# Side-chain changes in a nanobody against ArsD

The target is ArsD, an arsenite efflux transporter metallochaperone from Eubacteriales: MKIEIFEPTMCCSTGICGPSVDEKLVKISEDIEILKDEFKGLTIERYQPQTHAMKFMSNMDVGKLVRENGQQILPITVLDGKVIKSGAYPSLEELKSNLRGE

The starting binder is a nanobody (VHH): EVQVVESGGGLVQPGGSLRLSCAASGFTEPFEFYNIAWYRQAPGNQHERVAIIYILGIYNYRDSVKGRFTISRDNAKNTGYLQMNSLKSEDTAVYYCATTLDEDSPPSRVPVYWGQGTQVTVSS

Here is the predicted structure of the unmutated complex.
């Protein structure tokens, strides 16, 4: 099973990014560690436009969502090629539910 | 070879507007895959990034230019743009367009292509 999280832009070398996003990033990072412990063989990858442009281009559903809704639709979470959440990070319970096929 | 050429700089009064263009050519990949950034450098300062536009029109701005500057791209014309409104004397600098193809984590190994720069002077 593979989770792919398409994230909004982050801090650049010029300091355009703000620190307030860190709390949500801390939460999702903690949740990822819990999931890796509970679900053996789970792959979780995080993509940002500044470092993973080709991932954004190659996912037709992500591309469509961004074109139609603008970048505020990020983050977008994909499980095994299927979009499961957009506009916010999923909760740990949402992630577990999807991984269990619920 | 890859070329990046800026244009549209000039002398304007405070509150004025300018539109910078970044014309690109010689890329081996489709232009739409390249990130387009605008940097500026005033005398005695380091380069600072003022705006960047990625694939799919995803963008970010330096806080000091938010609401005044608009970055855009026309992939059919291989061109990036920076619309600068409500210009202030502190915006006076040489503006550079920088392009790069996709950067992997960790730090990028793809060369950054820079233009020669275009002077923007905001003076009364």
């Amino acid at each position: 099973m593979k989770i792919e999280i398409f994230e909004p832009t982050m801090c650049c070398s010029t300091g355009i990014c703000g620190p307030s996003v860190d709390e949500k990033l801390v939460k999702i990072s903690e949740d990822i560690e819990i999931l890796k412990d509970e679900f053996k063989g789970l792959t979780i990858e995080r993509y940002q436009p500044q470092t993973h442009a080709m991932k954004f281009m190659s996912n037709m559903d992500v591309g469509k969502l961004v074109r139609e809704n603008g970048q505020q639709i990020l983050p977008i979470t994909v499980l095994d090629g299927k979009v499961i959440k957009s506009g916010a990070y999923p909760s740990l319970e949402e992630l577990k539910s999807n991984l269990r096929g619920e | 070879e890859v070329q990046v050429v800026e244009s549209g700089g000039g002398l304007v009064q405070p509150g004025g507007s300018l539109r910078l263009s970044c014309a690109a050519s010689g890329f081996t990949e489709p232009f739409e895959f390249y990130n387009i950034a605008w940097y500026r450098q005033a005398p005695g300062n380091q380069h600072e990034r003022v705006a960047i536009i990625y694939i799919l029109g995803i963008y970010n701005y330096r806080d000091s230019v938010k609401g005044r500057f608009t970055i855009s791209r026309d992939n059919a014309k291989n061109t990036g743009y920076l619309q600068m409104n409500s210009l202030k004397s502190e915006d006076t600098a040489v503006y550079y367009c920088a392009t790069t193809l996709d950067e992997d984590s960790p730090p990028s190994r793809v060369p950054v292509y820079w233009g020669q720069g275009t002077q923007v002077t905001v003076s009364s």

Residues are numbered sequentially along each chain, without an antibody numbering scheme. Every structure and outcome here is computed, and nothing has been measured.

The site combines ArsD loops, which carry Thr9, Pro49 and Gln50, with a largely nonpolar helical surface that includes Ala53, Met54, Phe56, Met57 and Val66. The starting nanobody meets it mainly through CDR2, with additions from CDR1 and the framework. Each step is built on the current lead, the best design so far, and compared with it.

## Step 1: p.Asp102Ser and p.Glu103Leu

The calculation strongly favors p.Asp102Ser with p.Glu103Leu, and this variant becomes the current lead. Both CDR3 positions only graze ArsD, before and after. Neighboring binder Asp104, however, gains packing against target His52 and hydrogen bonds to the backbone of Ala53 and Met54, while binder Phe33 leaves target Met54. Removing adjacent negative charges may let the loop settle, though neither change is tested alone.

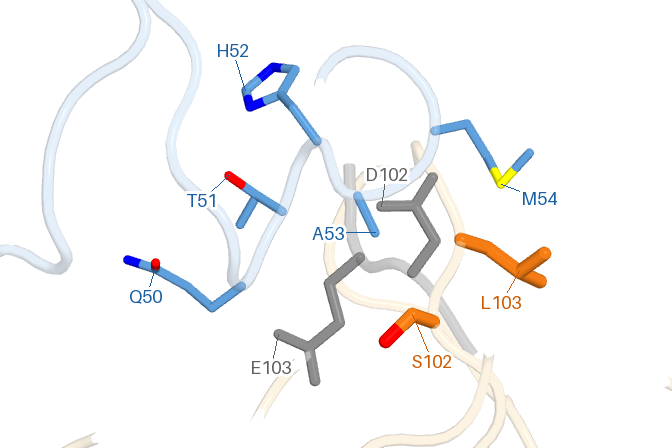
The p.Asp102Ser and p.Glu103Leu changes, with old side chains gray, new ones orange and target residues Gln50 to Met54 blue. Each close-up shows one of several predicted models, with close polar atoms joined by dashes; the text goes by what most predictions agree on, which may be fewer bonds.

## Step 2: p.Ile55Val and p.Tyr59Thr

Together, p.Ile55Val and p.Tyr59Thr are strongly disfavored. In the lead's CDR2, Ile55 rests on target Ala53, Phe56 and Met57, while Tyr59 packs against target Gln71 and hydrogen-bonds to it through its own backbone. The variant cannot be placed reliably. Both replacements are smaller, so lost packing is a plausible cause.

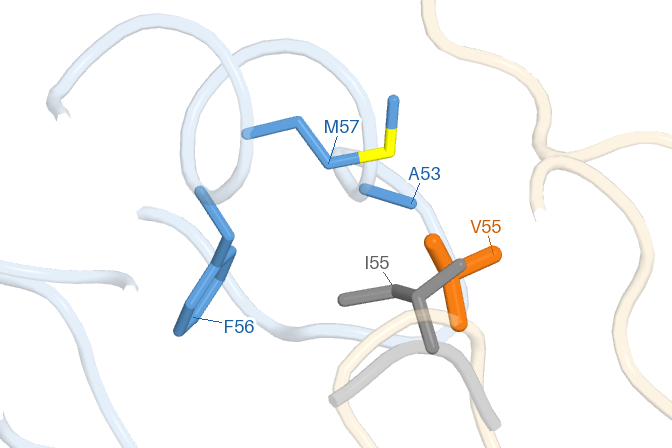
The p.Ile55Val change beside target Ala53, Phe56 and Met57.

## Step 3: p.Ile58Val

On its own, p.Ile58Val is heavily disfavored by the calculation. Ile58 of CDR2 nestles among target Pro49, Phe56, Val66 and Gln71, and with valine no dependable binding arrangement emerges. Valine is just one carbon smaller, which suggests that this mostly hydrophobic pocket needs close filling.

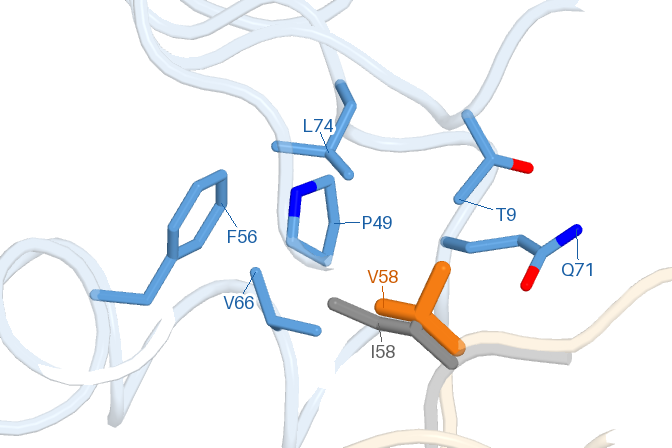
The p.Ile58Val change among target Pro49, Phe56, Val66 and Gln71.

## Step 4: p.Ile58Ser

The calculation disfavors p.Ile58Ser by a wide margin. The nanobody's placement is again uncertain. Small, polar serine would probably leave target Phe56 and Val66 poorly covered, and burying its hydroxyl without a partner would be costly.

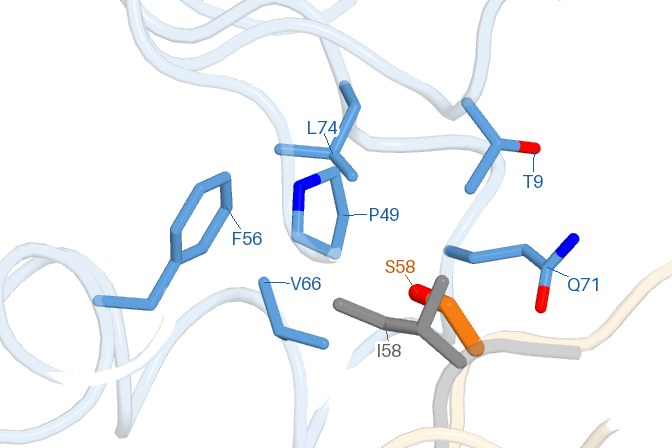
The p.Ile58Ser variant laid onto the lead's pose, near target Pro49, Phe56 and Val66.

## Step 5: p.Tyr59Thr and p.Asp104Leu

Pairing p.Tyr59Thr with p.Asp104Leu is strongly disfavored. There is no trustworthy complex to inspect, but a leucine side chain cannot reproduce the hydrogen bonds from binder Asp104 to the backbone of target Ala53 and Met54. Because p.Tyr59Thr also appears in step 2, it could equally be responsible.

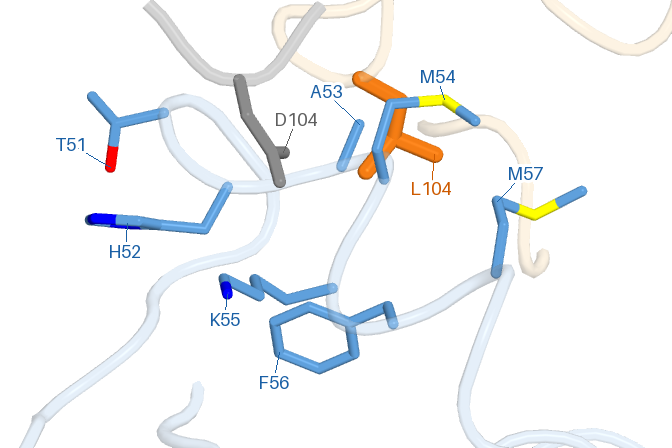
The p.Asp104Leu change laid onto the lead's pose, near target His52, Ala53 and Met54.

## Step 6: p.Ile58Arg and p.Tyr59Phe

The variant carrying p.Ile58Arg and p.Tyr59Phe is sharply disfavored. Its position on ArsD is unresolved. Phenylalanine preserves the ring that lies against target Gln71, whereas arginine brings a long, charged chain to a nonpolar pocket. Arginine is the likelier cause, although this pair cannot prove it.

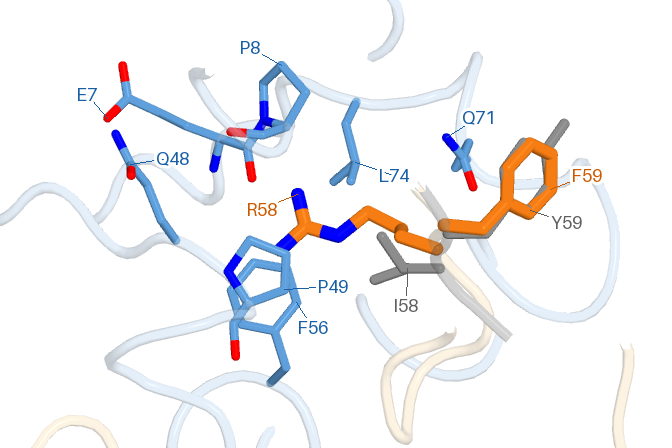
The p.Ile58Arg and p.Tyr59Phe changes laid onto the lead's pose, with target Pro49, Phe56, Gln71 and Leu74.

## Step 7: p.Tyr54Leu and p.Leu103Tyr

The calculation disfavors p.Tyr54Leu combined with p.Leu103Tyr. In CDR2, Leu54 keeps tyrosine's contacts with target Thr9, Pro49 and Gln50. Binder residue 103 stays peripheral, brushing target Thr51 and His52 instead of Thr51 and Ala53, and binder Asp104 gains a backbone hydrogen bond with target Thr51. These contacts do not explain the decline.

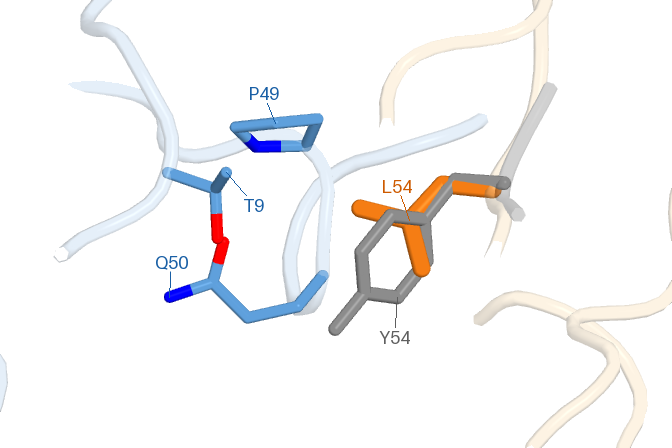
The p.Tyr54Leu change beside target Thr9, Pro49 and Gln50.

## Step 8: p.Gly57Asp

The single change p.Gly57Asp is favored by the calculation and joins Ser102 and Leu103 in the current lead. Either residue at this CDR2 position scarcely reaches target Gln71. Nearby, binder Ile55 loses contact with target Phe56, and binder Leu56 with target Met57. Aspartate might restrict the loop's flexibility or suit an exposed position, but the contacts offer no clear reason.

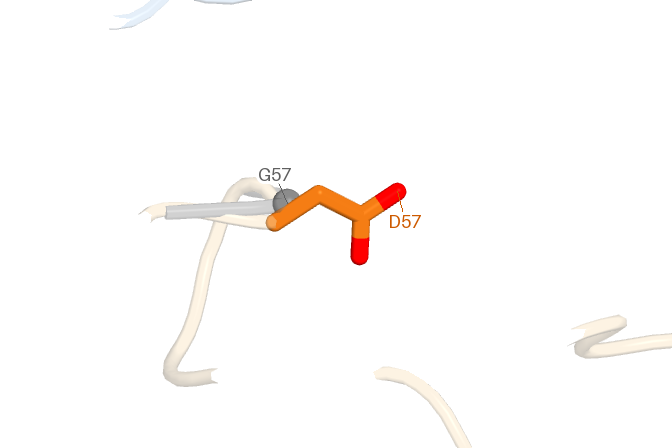
The p.Gly57Asp change, with no target residue close enough to draw.

## Step 9: p.Ile55Phe and p.Ser102Tyr

Introducing p.Ile55Phe and p.Ser102Tyr is heavily disfavored. In the lead, Ile55 lies on target Ala53 and Met57, and Ser102 skims target Ala53 and Met54. The variant yields no reliable complex. Aromatic rings arriving from both CDR2 and CDR3 may crowd this stretch of helix.

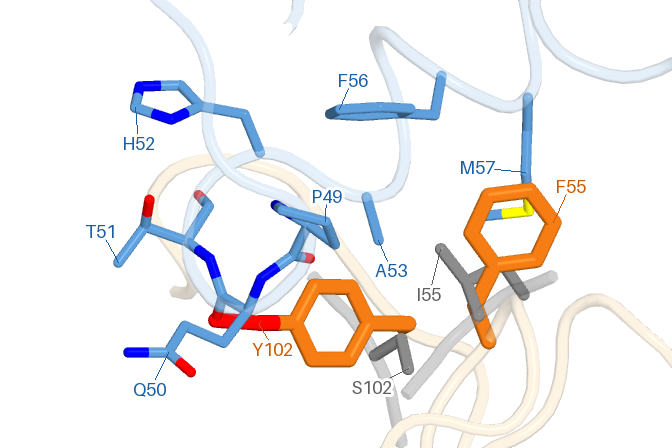
The p.Ile55Phe and p.Ser102Tyr changes near target Thr51, Ala53, Phe56 and Met57.

## Step 10: p.Ile55Leu and p.Tyr59Gln

The calculation strongly disfavors p.Ile55Leu with p.Tyr59Gln. Binder Leu55 still covers target Ala53 and Met57. Binder Gln59 keeps the backbone hydrogen bond to target Gln71 but no longer packs against it. That is the visible loss, though leucine's different branching may also matter.

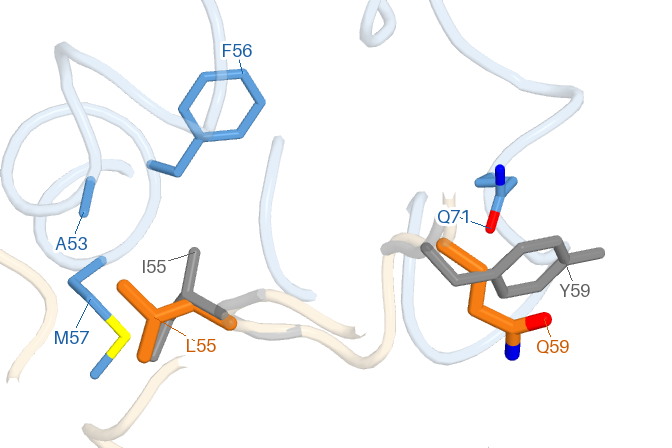
The p.Ile55Leu and p.Tyr59Gln changes with target Ala53, Phe56, Met57 and Gln71.

## Step 11: p.Tyr59Gly

Taken alone, p.Tyr59Gly is disfavored. The hydrogen bond to target Gln71 survives, since it needs no binder side chain, but the packing disappears. This suggests that the ring contributes in its own right, although glycine may also loosen the backbone.

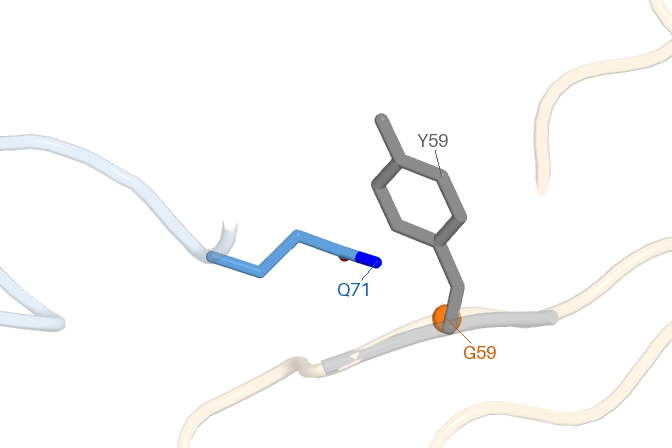
The p.Tyr59Gly change beside target Gln71.

## Step 12: p.Phe33Asp and p.Leu56Trp

The combination of p.Phe33Asp and p.Leu56Trp is disfavored by a large margin. In CDR1, Asp33 hardly reaches target Met57, giving up a typically favorable pairing of aromatic ring and methionine. In CDR2, Trp56 retains target Phe56 and Gly63 but trades Val66 and Arg67 for Met57 and Val62. Either shift could be costly, and a hydrogen bond gained between binder Asn60 and target Thr9 does not compensate.

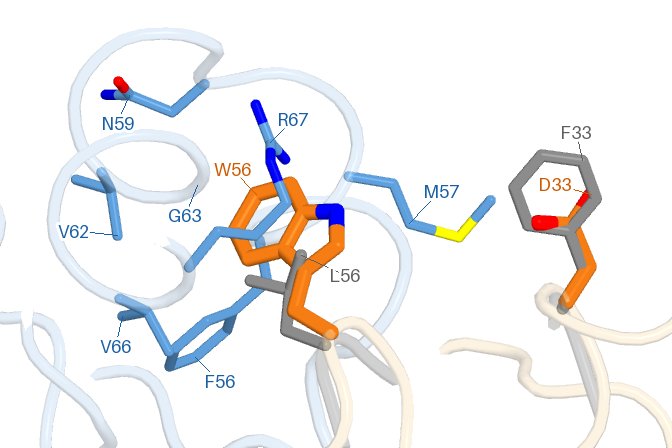
The p.Phe33Asp and p.Leu56Trp changes with target Phe56, Met57, Val62, Gly63 and Val66.

## Step 13: p.Ile58Thr

The calculation sharply disfavors p.Ile58Thr. In the current lead, Ile58 touches target Leu74 as well as Pro49, Phe56, Val66 and Gln71, while the threonine variant cannot be positioned with confidence. Threonine and valine both share isoleucine's beta branching, so nonpolar bulk appears to be what is missing.

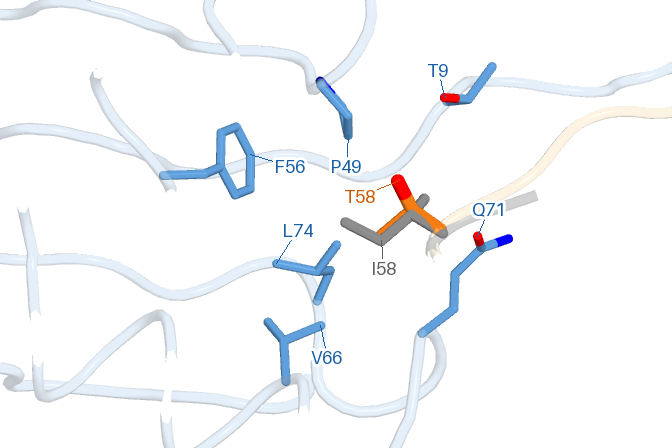
The p.Ile58Thr change among target Pro49, Phe56, Val66, Gln71 and Leu74.

## Step 14: p.Tyr59Pro

With p.Tyr59Pro, the design is strongly disfavored. Proline packs against target Gln71, but the backbone hydrogen bond is gone. Binder Ile58 also loses target Gln71, although binder Ile55 regains target Phe56. Proline lacks an amide hydrogen and constrains the chain, which may explain why it fares worse than glycine.

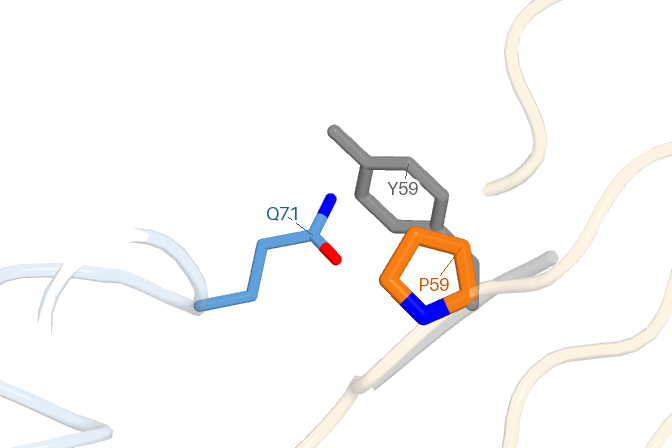
The p.Tyr59Pro change beside target Gln71.

## Step 15: p.Ile55Tyr and p.Ser105Gly

The pair p.Ile55Tyr and p.Ser105Gly is disfavored by the calculation. Binder Tyr55 keeps target Met57, reaches Phe56 and hydrogen-bonds to Arg67, but leaves Ala53. In CDR3, Gly105 preserves serine's backbone hydrogen bond with target Thr51, while binder Asp104 loses its bond to target Ala53. An added hydrogen bond evidently does not guarantee a better prediction.

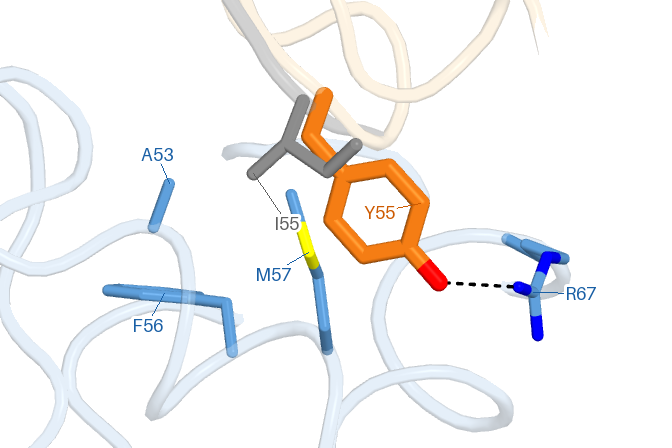
The p.Ile55Tyr change with target Ala53, Phe56, Met57 and Arg67.

## Step 16: p.Tyr54Ala and p.Ser105Gly

The pair p.Tyr54Ala and p.Ser105Gly is favored, and both enter the current lead. Binder Ala54 keeps target Pro49 and Gln50 but releases Thr9, and binder Gly105 retains the backbone bond with target Thr51.

Elsewhere, binder Asn35 now packs against target Gln50 and hydrogen-bonds to its backbone, and framework Arg49 bonds to the backbone of target Cys11. In exchange, binder Leu56 loses target Gly63, and binder Asp104 loses target His52 and its bond to Ala53. Removing the ring may let neighbors approach ArsD, but neither change is isolated.

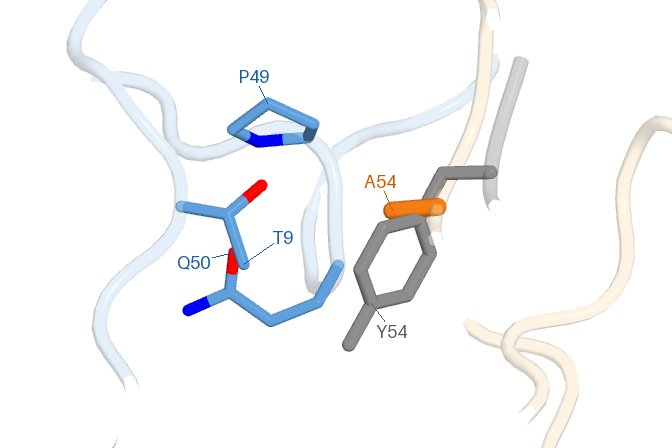
The p.Tyr54Ala change beside target Thr9, Pro49 and Gln50.

## The top-ranked design

The best variant carries p.Tyr54Ala, p.Gly57Asp, p.Asp102Ser, p.Glu103Leu and p.Ser105Gly. The calculation strongly favors it over the start and predicts its interface with confidence.

Its sequence is: EVQVVESGGGLVQPGGSLRLSCAASGFTEPFEFYNIAWYRQAPGNQHERVAIIAILDIYNYRDSVKGRFTISRDNAKNTGYLQMNSLKSEDTAVYYCATTLSLDGPPSRVPVYWGQGTQVTVSS

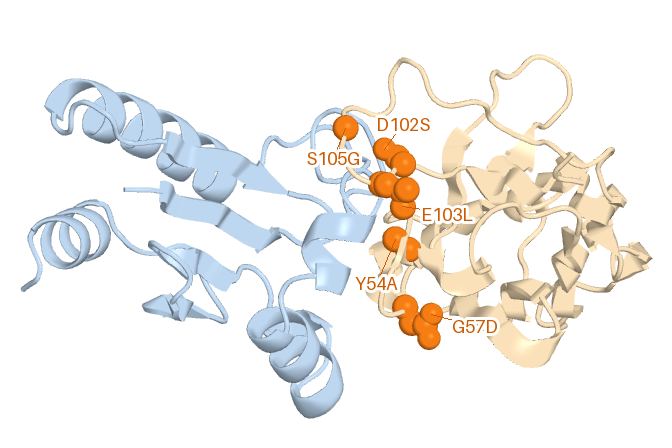
The whole final complex, with ArsD pale blue, the nanobody pale orange and side chains that differ from the start as orange spheres.

## What ArsD wants from a binder

The predictions favor a closely fitted hydrophobic CDR2. Its clearest requirement is Ile58, seated among target Pro49, Phe56, Val66, Gln71 and Leu74. Binder position 59 does best with tyrosine, which offers target Gln71 both packing and a backbone hydrogen bond. Binder Ile55, Leu56 and Phe33 cover the surface around target Phe56 and Met57 and seem worth keeping, although they are only changed in pairs.

Around this core, the predictions favor binder Asp57, the combination of small Ala54 and Gly105, and a less acidic CDR3. In the final model, that loop's Ser102, Leu103 and Gly105 hydrogen-bond along the target backbone at Thr51, Ala53 and Met54, while binder Asp104 rests against target Met54.

The changes to avoid are smaller or polar residues at binder position 58, and glycine or proline at 59. Paired changes also argue, less conclusively, against a charge at 58 or 33, aromatic bulk at 55, 56 or 102, and leucine at 104.